Researcher: The target is a sulfurtransferase from Actinomycetes, or possibly one domain of it.

Target sequence: MNQFDNSDDGAEGGERGSHAGGTPAALTVDQLLEESRSGLVRVHPSDLEREMAAGALVVDIRPVDQRDRDGEIPGAVVIDRNVLEWRLDPSSAHRLPIADDPARRIVVVCNEGYSSSLAAHTLQRLGLIRATDLIGGFQAWAALRNQSSE

Starting binder: NRELEEEERRILRIIRERFADDPEKLRRFLELYRRIKELAEKGRNLSPEERRELREYLDELVDVAREGFPDKDDEDYIRLFRFFAQYINRRLRQ

The predicted pose of the binder on its target:
């Protein structure tokens, strides 16, 4: 489903009641996801190739076993989720050469479009103001390509 | 809050100096910045349409900024986008 478990573990967003004020005791994962997405204009799978053609850096954060099993997105850069921020922060000593412009559009792709939203929000906090993610992740994109081949 | 306002004044001074020879681009940058601030201040109340507007304004602001900062290693260019990220993140969460 997302980066730490790509098997579907279902909706685990429980209700914690309504919390007024500025210091909630804890967020559910669904609340965290909604919060992360509040600053994103997410990319629909049908638009991914157009985003790449316009210069977006498409970043596949899926682990190697998923990429080996399901294939990759042509033209995407593969970055392990665990080091993503260090590879894409323009000021990091561990930066990839291609991560040289904080204004570049970045589209993060996970398996189904959950962990990528958390990652994209974190990248925005590093100054990558146009970071976002792919709705439905790799699986949604791949499904569209299978449909178009018919 | 006071630190964010001081950094905003610094950033706007940098922008005015960088575009001093192109007043049309300066005016456009400041207009885009104003519209981005207005949308960001809605915070969690942004509609889907307003989120698309925010993206469109950000895209255009990036295009204008790149014309004034041709060297991407320019520390002021990097500072500009760190400020925008800090400002927008803080406002959207209010």
């Amino acid at each position: 489903m997302n980066q730490f478990d790509n098997s579907d573990d279902g909706a685990e967003g429980g209700e914690r009641g309504s919390h007024a004020g500025g210091t909630p005791a804890a967020l559910t994962v669904d609340q965290l996801l909604e919060e992360s997405r509040s600053g994103l204009v997410r990319v629909h799978p049908s638009d991914l190739e157009r985003e790449m053609a316009a210069g977006a850096l498409v970043v596949d954060i899926r682990p190697v076993d998923q990429r080996d099993r399901d294939g990759e997105i042509p033209g995407a850069v593969v970055i392990d989720r665990n080091v993503l921020e260090w590879r894409l922060d323009p000021s990091s000593a561990h930066r990839l050469p291609i991560a040289d412009d904080p204004a570049r559009r970045i589209v993060v792709v996970c398996n189904e479009g959950y962990s990528s939203s958390l990652a994209a929000h974190t990248l925005q906090r590093l100054g990558l103001i146009r970071a976002t993610d792919l709705i439905g992740g790799f699986q949604a994109w791949a499904a569209l390509r299978n449909q178009s081949s018919e | 809050n006071r630190e964010l306002e001081e950094e905003e004044r610094r950033i706007l001074r940098i922008i005015r100096e960088r575009f001093a020879d192109d007043p049309e681009k300066l005016r456009r940058f400041l207009e885009l910045y104003r519209r981005i601030k207005e949308l960001a201040e809605k915070g969690r109340n942004l509609s889907p349409e307003e989120r698309r507007e925010l993206r469109e304004y950000l895209d255009e602001l990036v295009d204008v900024a790149r014309e004034g900062f041709p060297d991407k290693d320019d520390e002021d260019y990097i500072r500009l986008f760190r400020f925008f990220a800090q400002y927008i993140n803080r406002r959207l969460r209010q």

Modeller: All structures and binding outcomes here are predictions, with no measurements behind them.

Researcher: Binder F81 packs against target P102, A103 and I129, while binder N89 grazes target R125. Is the F81T, N89E variant a stronger binder?

Modeller: No, it is predicted to be weaker, so the starting design remains the baseline. T81 loses A103, E89 rests against target H121, and binder R82 loses its bonds to target D89 and S91. Threonine may be too small and polar for this hydrophobic patch, though either substitution could be responsible.

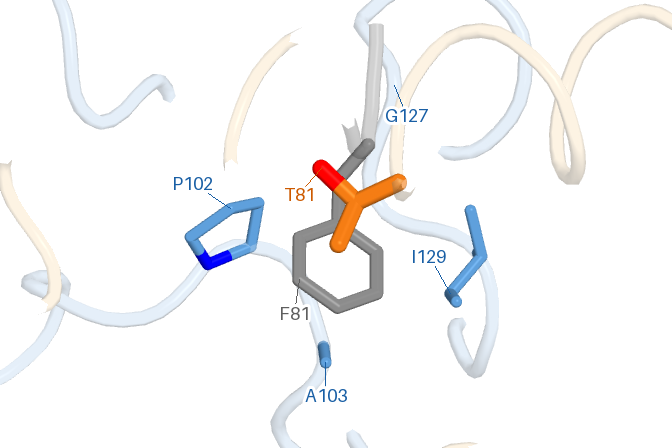
F81T near target P102, A103, G127 and I129, with the old side chain gray, the new one orange and target residues blue. Each close-up shows one of several predicted models, with close polar atoms joined by dashes; some don't hold up in repeat predictions, and the text doesn't count them.

Researcher: Binder R55 packs on target V41 and the like-charged R105, and forms a salt bridge with target E51. Binder F84 packs on target I129, and F69 has no steady contact. Do R55Q, F69I and F84I improve binding over the baseline?

Modeller: Yes, predicted binding improves greatly, and this becomes the baseline. The pose shifts: Q55 keeps only V41, I84 just brushes I129, I69 stays clear, and binder I78 gains target P102. Relieving repulsion from R105 may outweigh the lost salt bridge, but the three substitutions aren't separated.

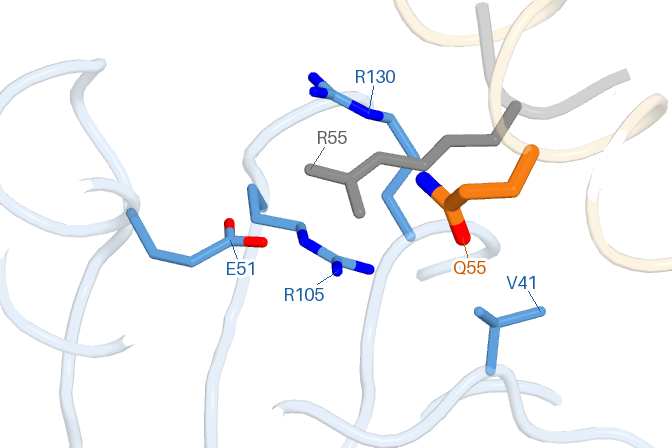
R55Q with target V41, E51, R105 and R130.

Researcher: Binder V62 packs on target R130, and binder D73 sits near another acid, target D100. Would switching to V62A with D73N be an improvement?

Modeller: No, it is a large predicted setback. The pose moves, with A62 only skimming A103 and R130, and N73 hardly reaching D100. Removing a repulsion ought to help, so I suspect the loss of valine's bulk against R130.

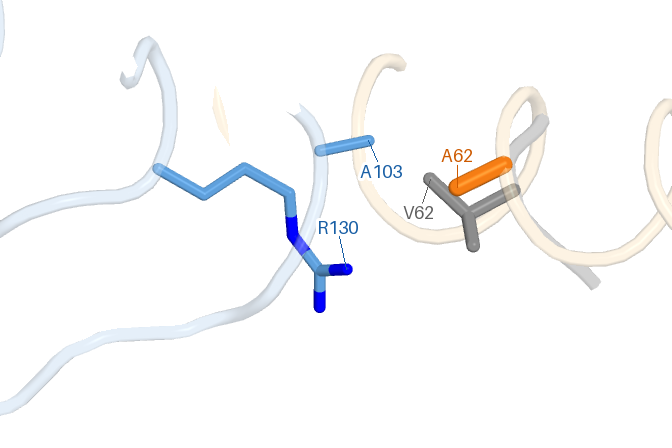
V62A beside target A103 and R130.

Researcher: In the baseline, binder F81 packs on target A103, and binder N89 hydrogen-bonds to the backbone of target Q124. Is F81I with N89E a gain-of-binding variant?

Modeller: No, it loses binding in the predictions. I81 reaches P102, A103 and I129, while E89 hydrogen-bonds to target H121 and forms a salt bridge with R125. But the pose shifts, pulling binder L58 off I129 and V62 off R130. Those contacts may be worth more than the new ones.

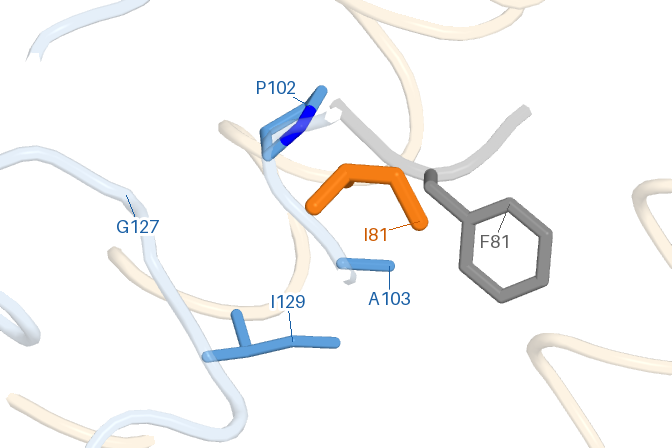
F81I among target P102, A103, G127 and I129.

Researcher: Binder R44 has no steady partner, and binder R66 forms a salt bridge with target D101. With R44M and R66K, would the binder hold on more firmly?

Modeller: No, about as firmly as before, by prediction, so the baseline stays. M44 finds no partner either. K66 scarcely touches D101, though binder K72 now packs there, which suggests the salt bridge is dispensable.

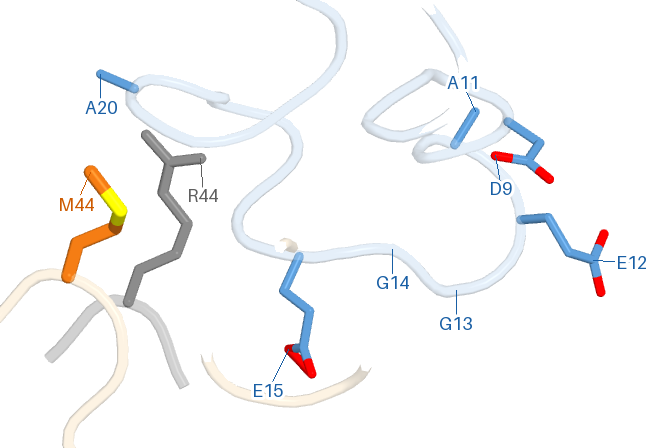
R44M with target D9, A11, E12, G13, G14, E15 and A20.

Researcher: Binder L58 packs on target I129, and binder Y77 packs on and hydrogen-bonds to target D101. Gain, loss or no change from L58E and Y77M, together with R44L at that unengaged loop position?

Modeller: A large predicted loss. The pose shifts, and neither M77 nor L44 has a steady contact. E58 still lies on I129, putting a charge against a hydrophobic side chain. Both that and the lost tyrosine contacts are plausible costs.

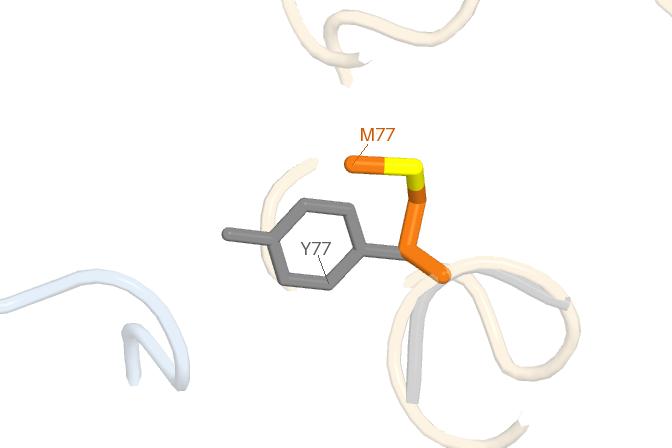
Y77M with the old binder laid onto the new pose, where no target residue is close enough to draw.

Researcher: Binder K42 makes no steady contact, and binder K72 forms a salt bridge with target D100. Does the K42Y, K72H variant bind more strongly?

Modeller: No, it is expected to bind about as well, and isn't kept. Y42 stays off the target. H72 hydrogen-bonds to D100 and packs on D101, perhaps an even trade for the salt bridge.

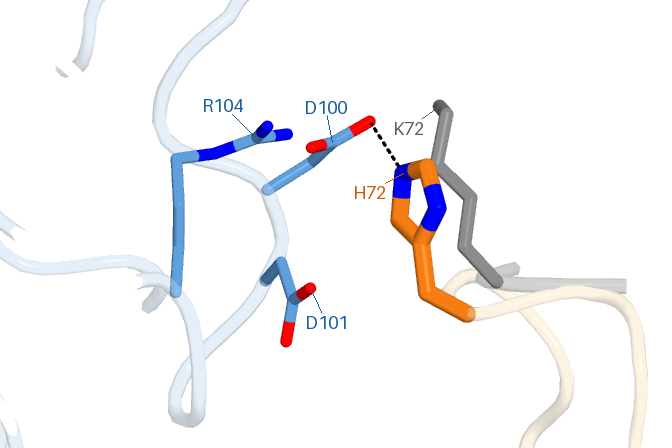
K72H beside target D100, D101 and R104.

Researcher: Binder F81 rests on target A103, and N89 bonds to target Q124's backbone. Compared with the baseline, does F81W with N89A improve binding?

Modeller: No, predicted binding declines sharply. W81 spreads across P102, A103 and I129, while A89 loses touch with the target. The missing hydrogen bond may matter, or tryptophan may fit poorly despite its wider reach.

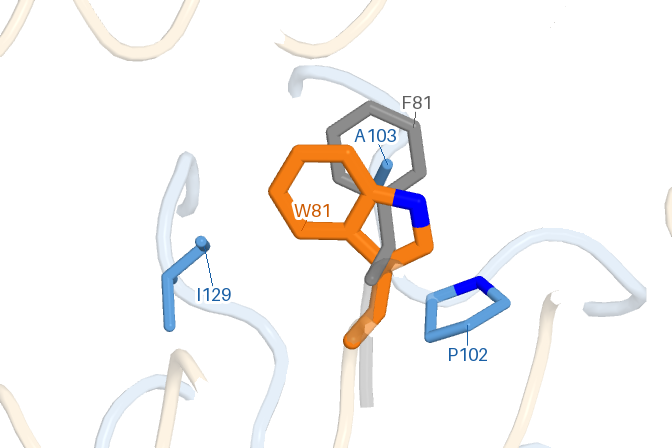
F81W against target P102, A103 and I129.

Researcher: Binder R93 hydrogen-bonds to target Q124, K72 pairs with target D100, and R44 is unengaged. Would swapping in R44H, K72R and R93Q improve things?

Modeller: No, the predictions show a setback. R72 ends up near the positively charged target R104 instead of pairing with D100, Q93 only grazes R125, and H44 has no steady partner. Trading two favorable polar contacts for a repulsion probably explains it.

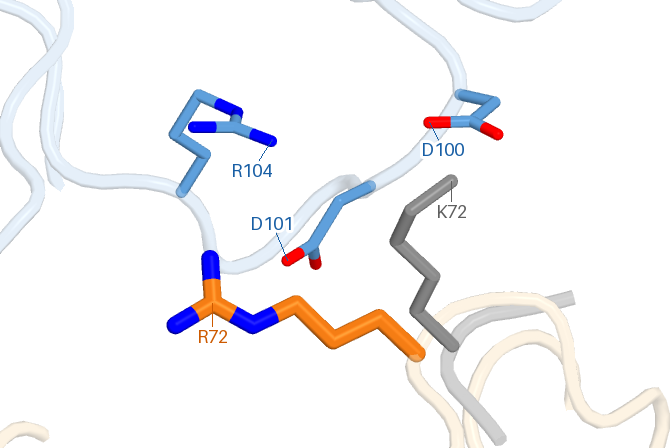
K72R near target D100, D101 and R104.

Researcher: Binder R51 packs on target S38, G39 and V41 and hydrogen-bonds to the S38 backbone. Binder D73 still neighbors target D100. Should R51V with D73K count as a gain of binding?

Modeller: Yes, it gains predicted binding and becomes the baseline. V51 packs on G39 alone, and K73 lightly touches D100. Replacing an acid beside an acid may help, if V62A masked that benefit for D73N. A compact valine may also suit the exposed backbone at G39.

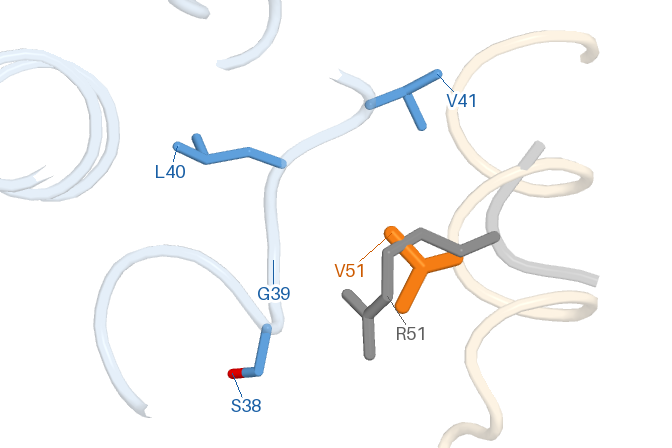
R51V next to target S38, G39, L40 and V41.

Researcher: Binder K72 now lies near target R104, and A85 packs on target G127 and I129. Binder N89 packs on target R125 and bonds to the backbones of Q124 and R125. Would K72G, A85V and N89S give a firmer hold?

Modeller: No, the predicted hold is far weaker. The variant has no reliable placement on the target, so I can't describe new contacts. Valine might crowd G127, and serine might be too short for those backbone bonds.

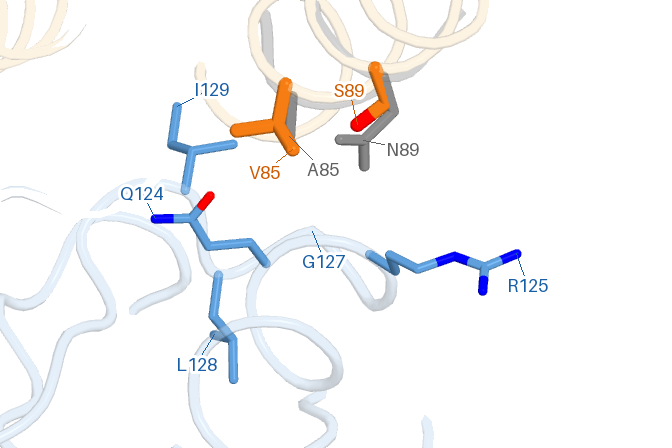
A85V and N89S laid onto the earlier design's pose, with target Q124, R125, G127, L128 and I129.

Researcher: Binder Q55 packs on target V41 and hydrogen-bonds to the backbone of target I129, which binder I88 just brushes. Is Q55H with I88D a gain, a loss or no change?

Modeller: A predicted loss. H55 keeps V41 but bonds to target G39's backbone instead, and D88 sits against I129. Binder L58 loses I129, and N89 loses its Q124 bond. As with L58E, an acid on I129 looks like a poor match, though histidine may contribute.

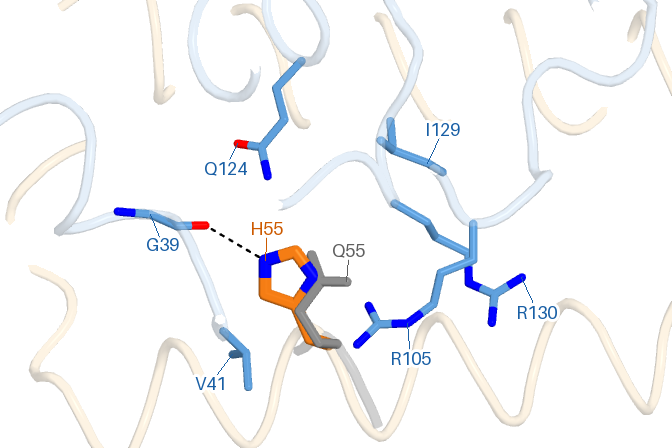
Q55H with target G39, V41, R105, Q124, I129 and R130.

Researcher: Binder L58 packs on target I129, and binder R93 now sits near the like-charged target R125. Is the L58M, R93M variant stronger?

Modeller: No, it is predicted to be much weaker. M58 still packs on I129, and M93 packs on R125 without the repulsion. These contacts don't explain the drop.

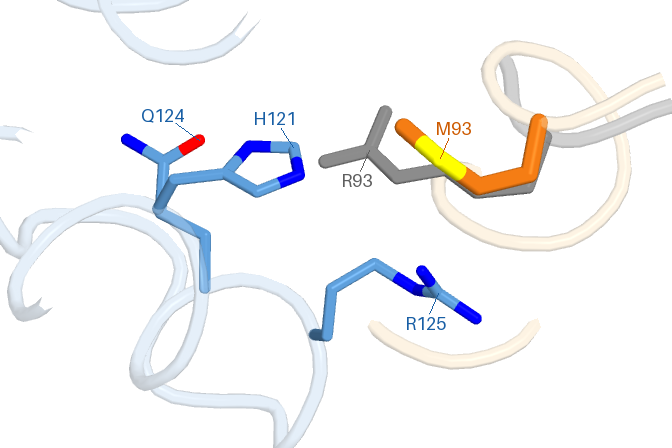
R93M beside target H121, Q124 and R125.

Researcher: Binder K72 lies close to target R104, and binder R90 has no steady contact. Against the baseline, does K72P with R90E bind better?

Modeller: No, predicted binding is on a par, so the baseline stands. P72 packs on target D101 and binder K73 settles against D100, while E90 stays unengaged. The loop seems to accept proline, with no net benefit in this pairing.

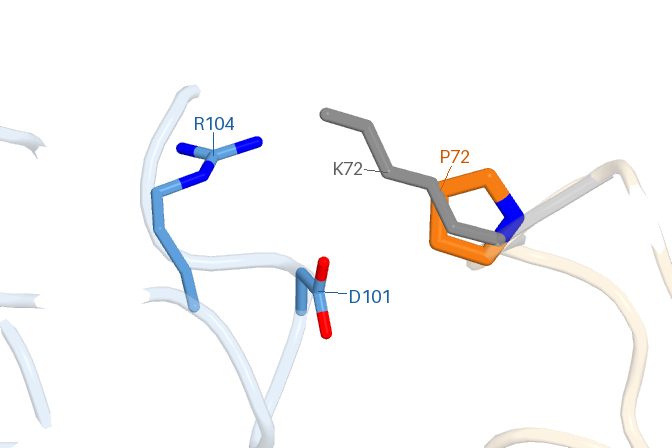
K72P near target D101 and R104.

Researcher: With binder L58 on target I129 and K72 near target R104, would moving to L58Y and K72G be an improvement?

Modeller: No, it is a lateral change in the predictions and isn't carried forward. Y58 covers both I129 and R130, binder V62 moves from R130 to A103, and G72 skims D100. Tyrosine may simply take over valine's packing. Since glycine is tolerated here, the earlier collapse more likely involves A85V or N89S.

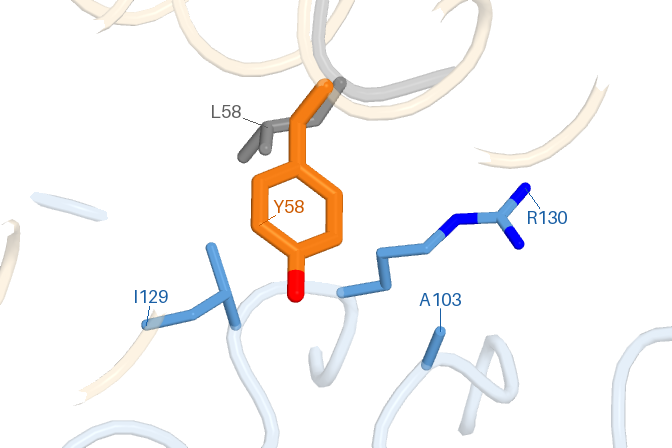
L58Y with target A103, I129 and R130.

Researcher: Binder L92 has no steady contact in the baseline, and K72 remains near target R104. Is K72P with L92R a gain-of-binding variant?

Modeller: Yes, it gains binding as modelled, and becomes the baseline. R92 hydrogen-bonds to target Q124, P72 packs on D101, and binder K73 packs on D100. K72P with R90E is neutral, so arginine's long polar reach is the likelier source, though L92R is never tried alone.

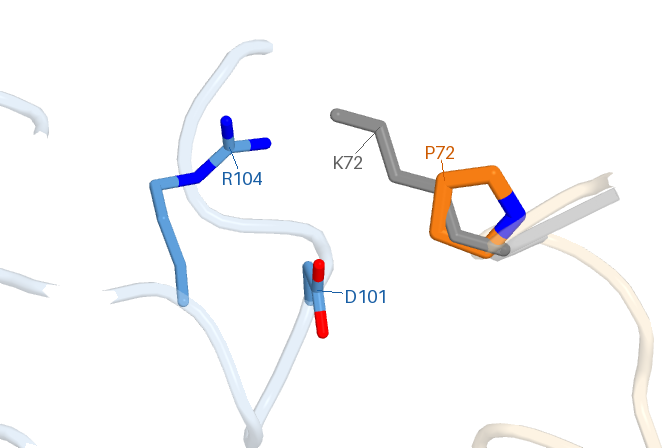
K72P with target D101 and R104.

Researcher: Binder Y77 and F81 both pack on target A103. Would Y77N with F81M hold the target more firmly?

Modeller: No, less firmly, according to the predictions. N77 loses contact, while M81 packs on P102 and A103. Two aromatic rings probably cover this patch better than a short amide and a flexible chain.

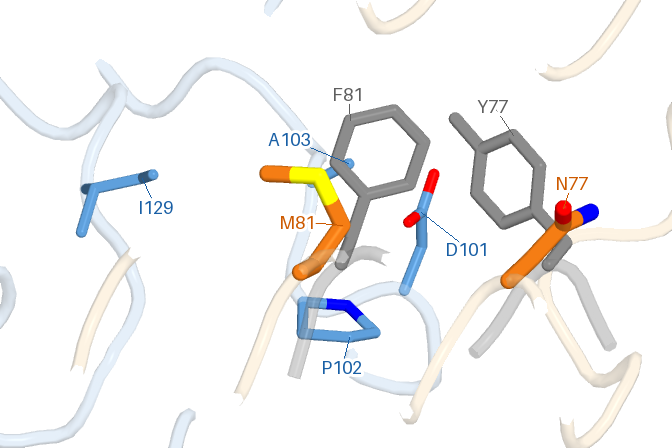
F81M and Y77N near target D101, P102, A103 and I129.

Researcher: Which design comes out best?

Modeller: The one carrying R51V, Q55 from R55Q, F69I, K72P, D73K, F84I and L92R. Its interface is confidently modelled, and its predicted binding is far better than the starting design's.

Final binder: NRELEEEERRILRIIRERFADDPEKLRRFLELYRRIKELAEKGRNLSPEEVRELQEYLDELVDVAREGIPDPKDEDYIRLFRFIAQYINRRRRQ

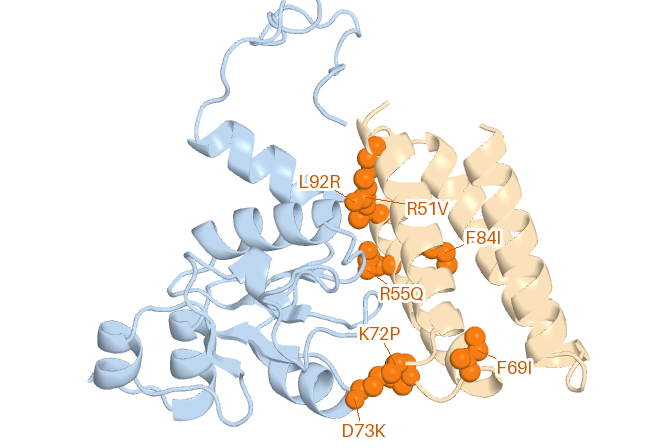
The whole final complex, with the target pale blue, the binder pale orange and side chains that differ from the start as orange spheres.

Researcher: What does this target want from a binder?

Modeller: The predictions favor hydrophobic packing on target I129, G127, P102 and A103. That means leucine at binder 58, where tyrosine is tolerated, a small alanine at 85, isoleucine at 78 and 88, and aromatic rings at 77 and 81. Binder V62 packs on target R130, and D59 forms a salt bridge with it.

Around that patch, they favor a compact V51 against target G39, a neutral Q55 bonding to the I129 backbone, and N89 and R92 bonding to target Q124. Binder K73 pairs with target D100 and, in the final model, R44 with target E35. Position 72 accepts several side chains.

They disfavor acids against I129, shrinking binder V62, enlarging A85, and replacing Y77, F81, N89 or R93. Each of those substitutions comes with others, so the blame is inferred, and extra contacts alone don't ensure better predicted binding.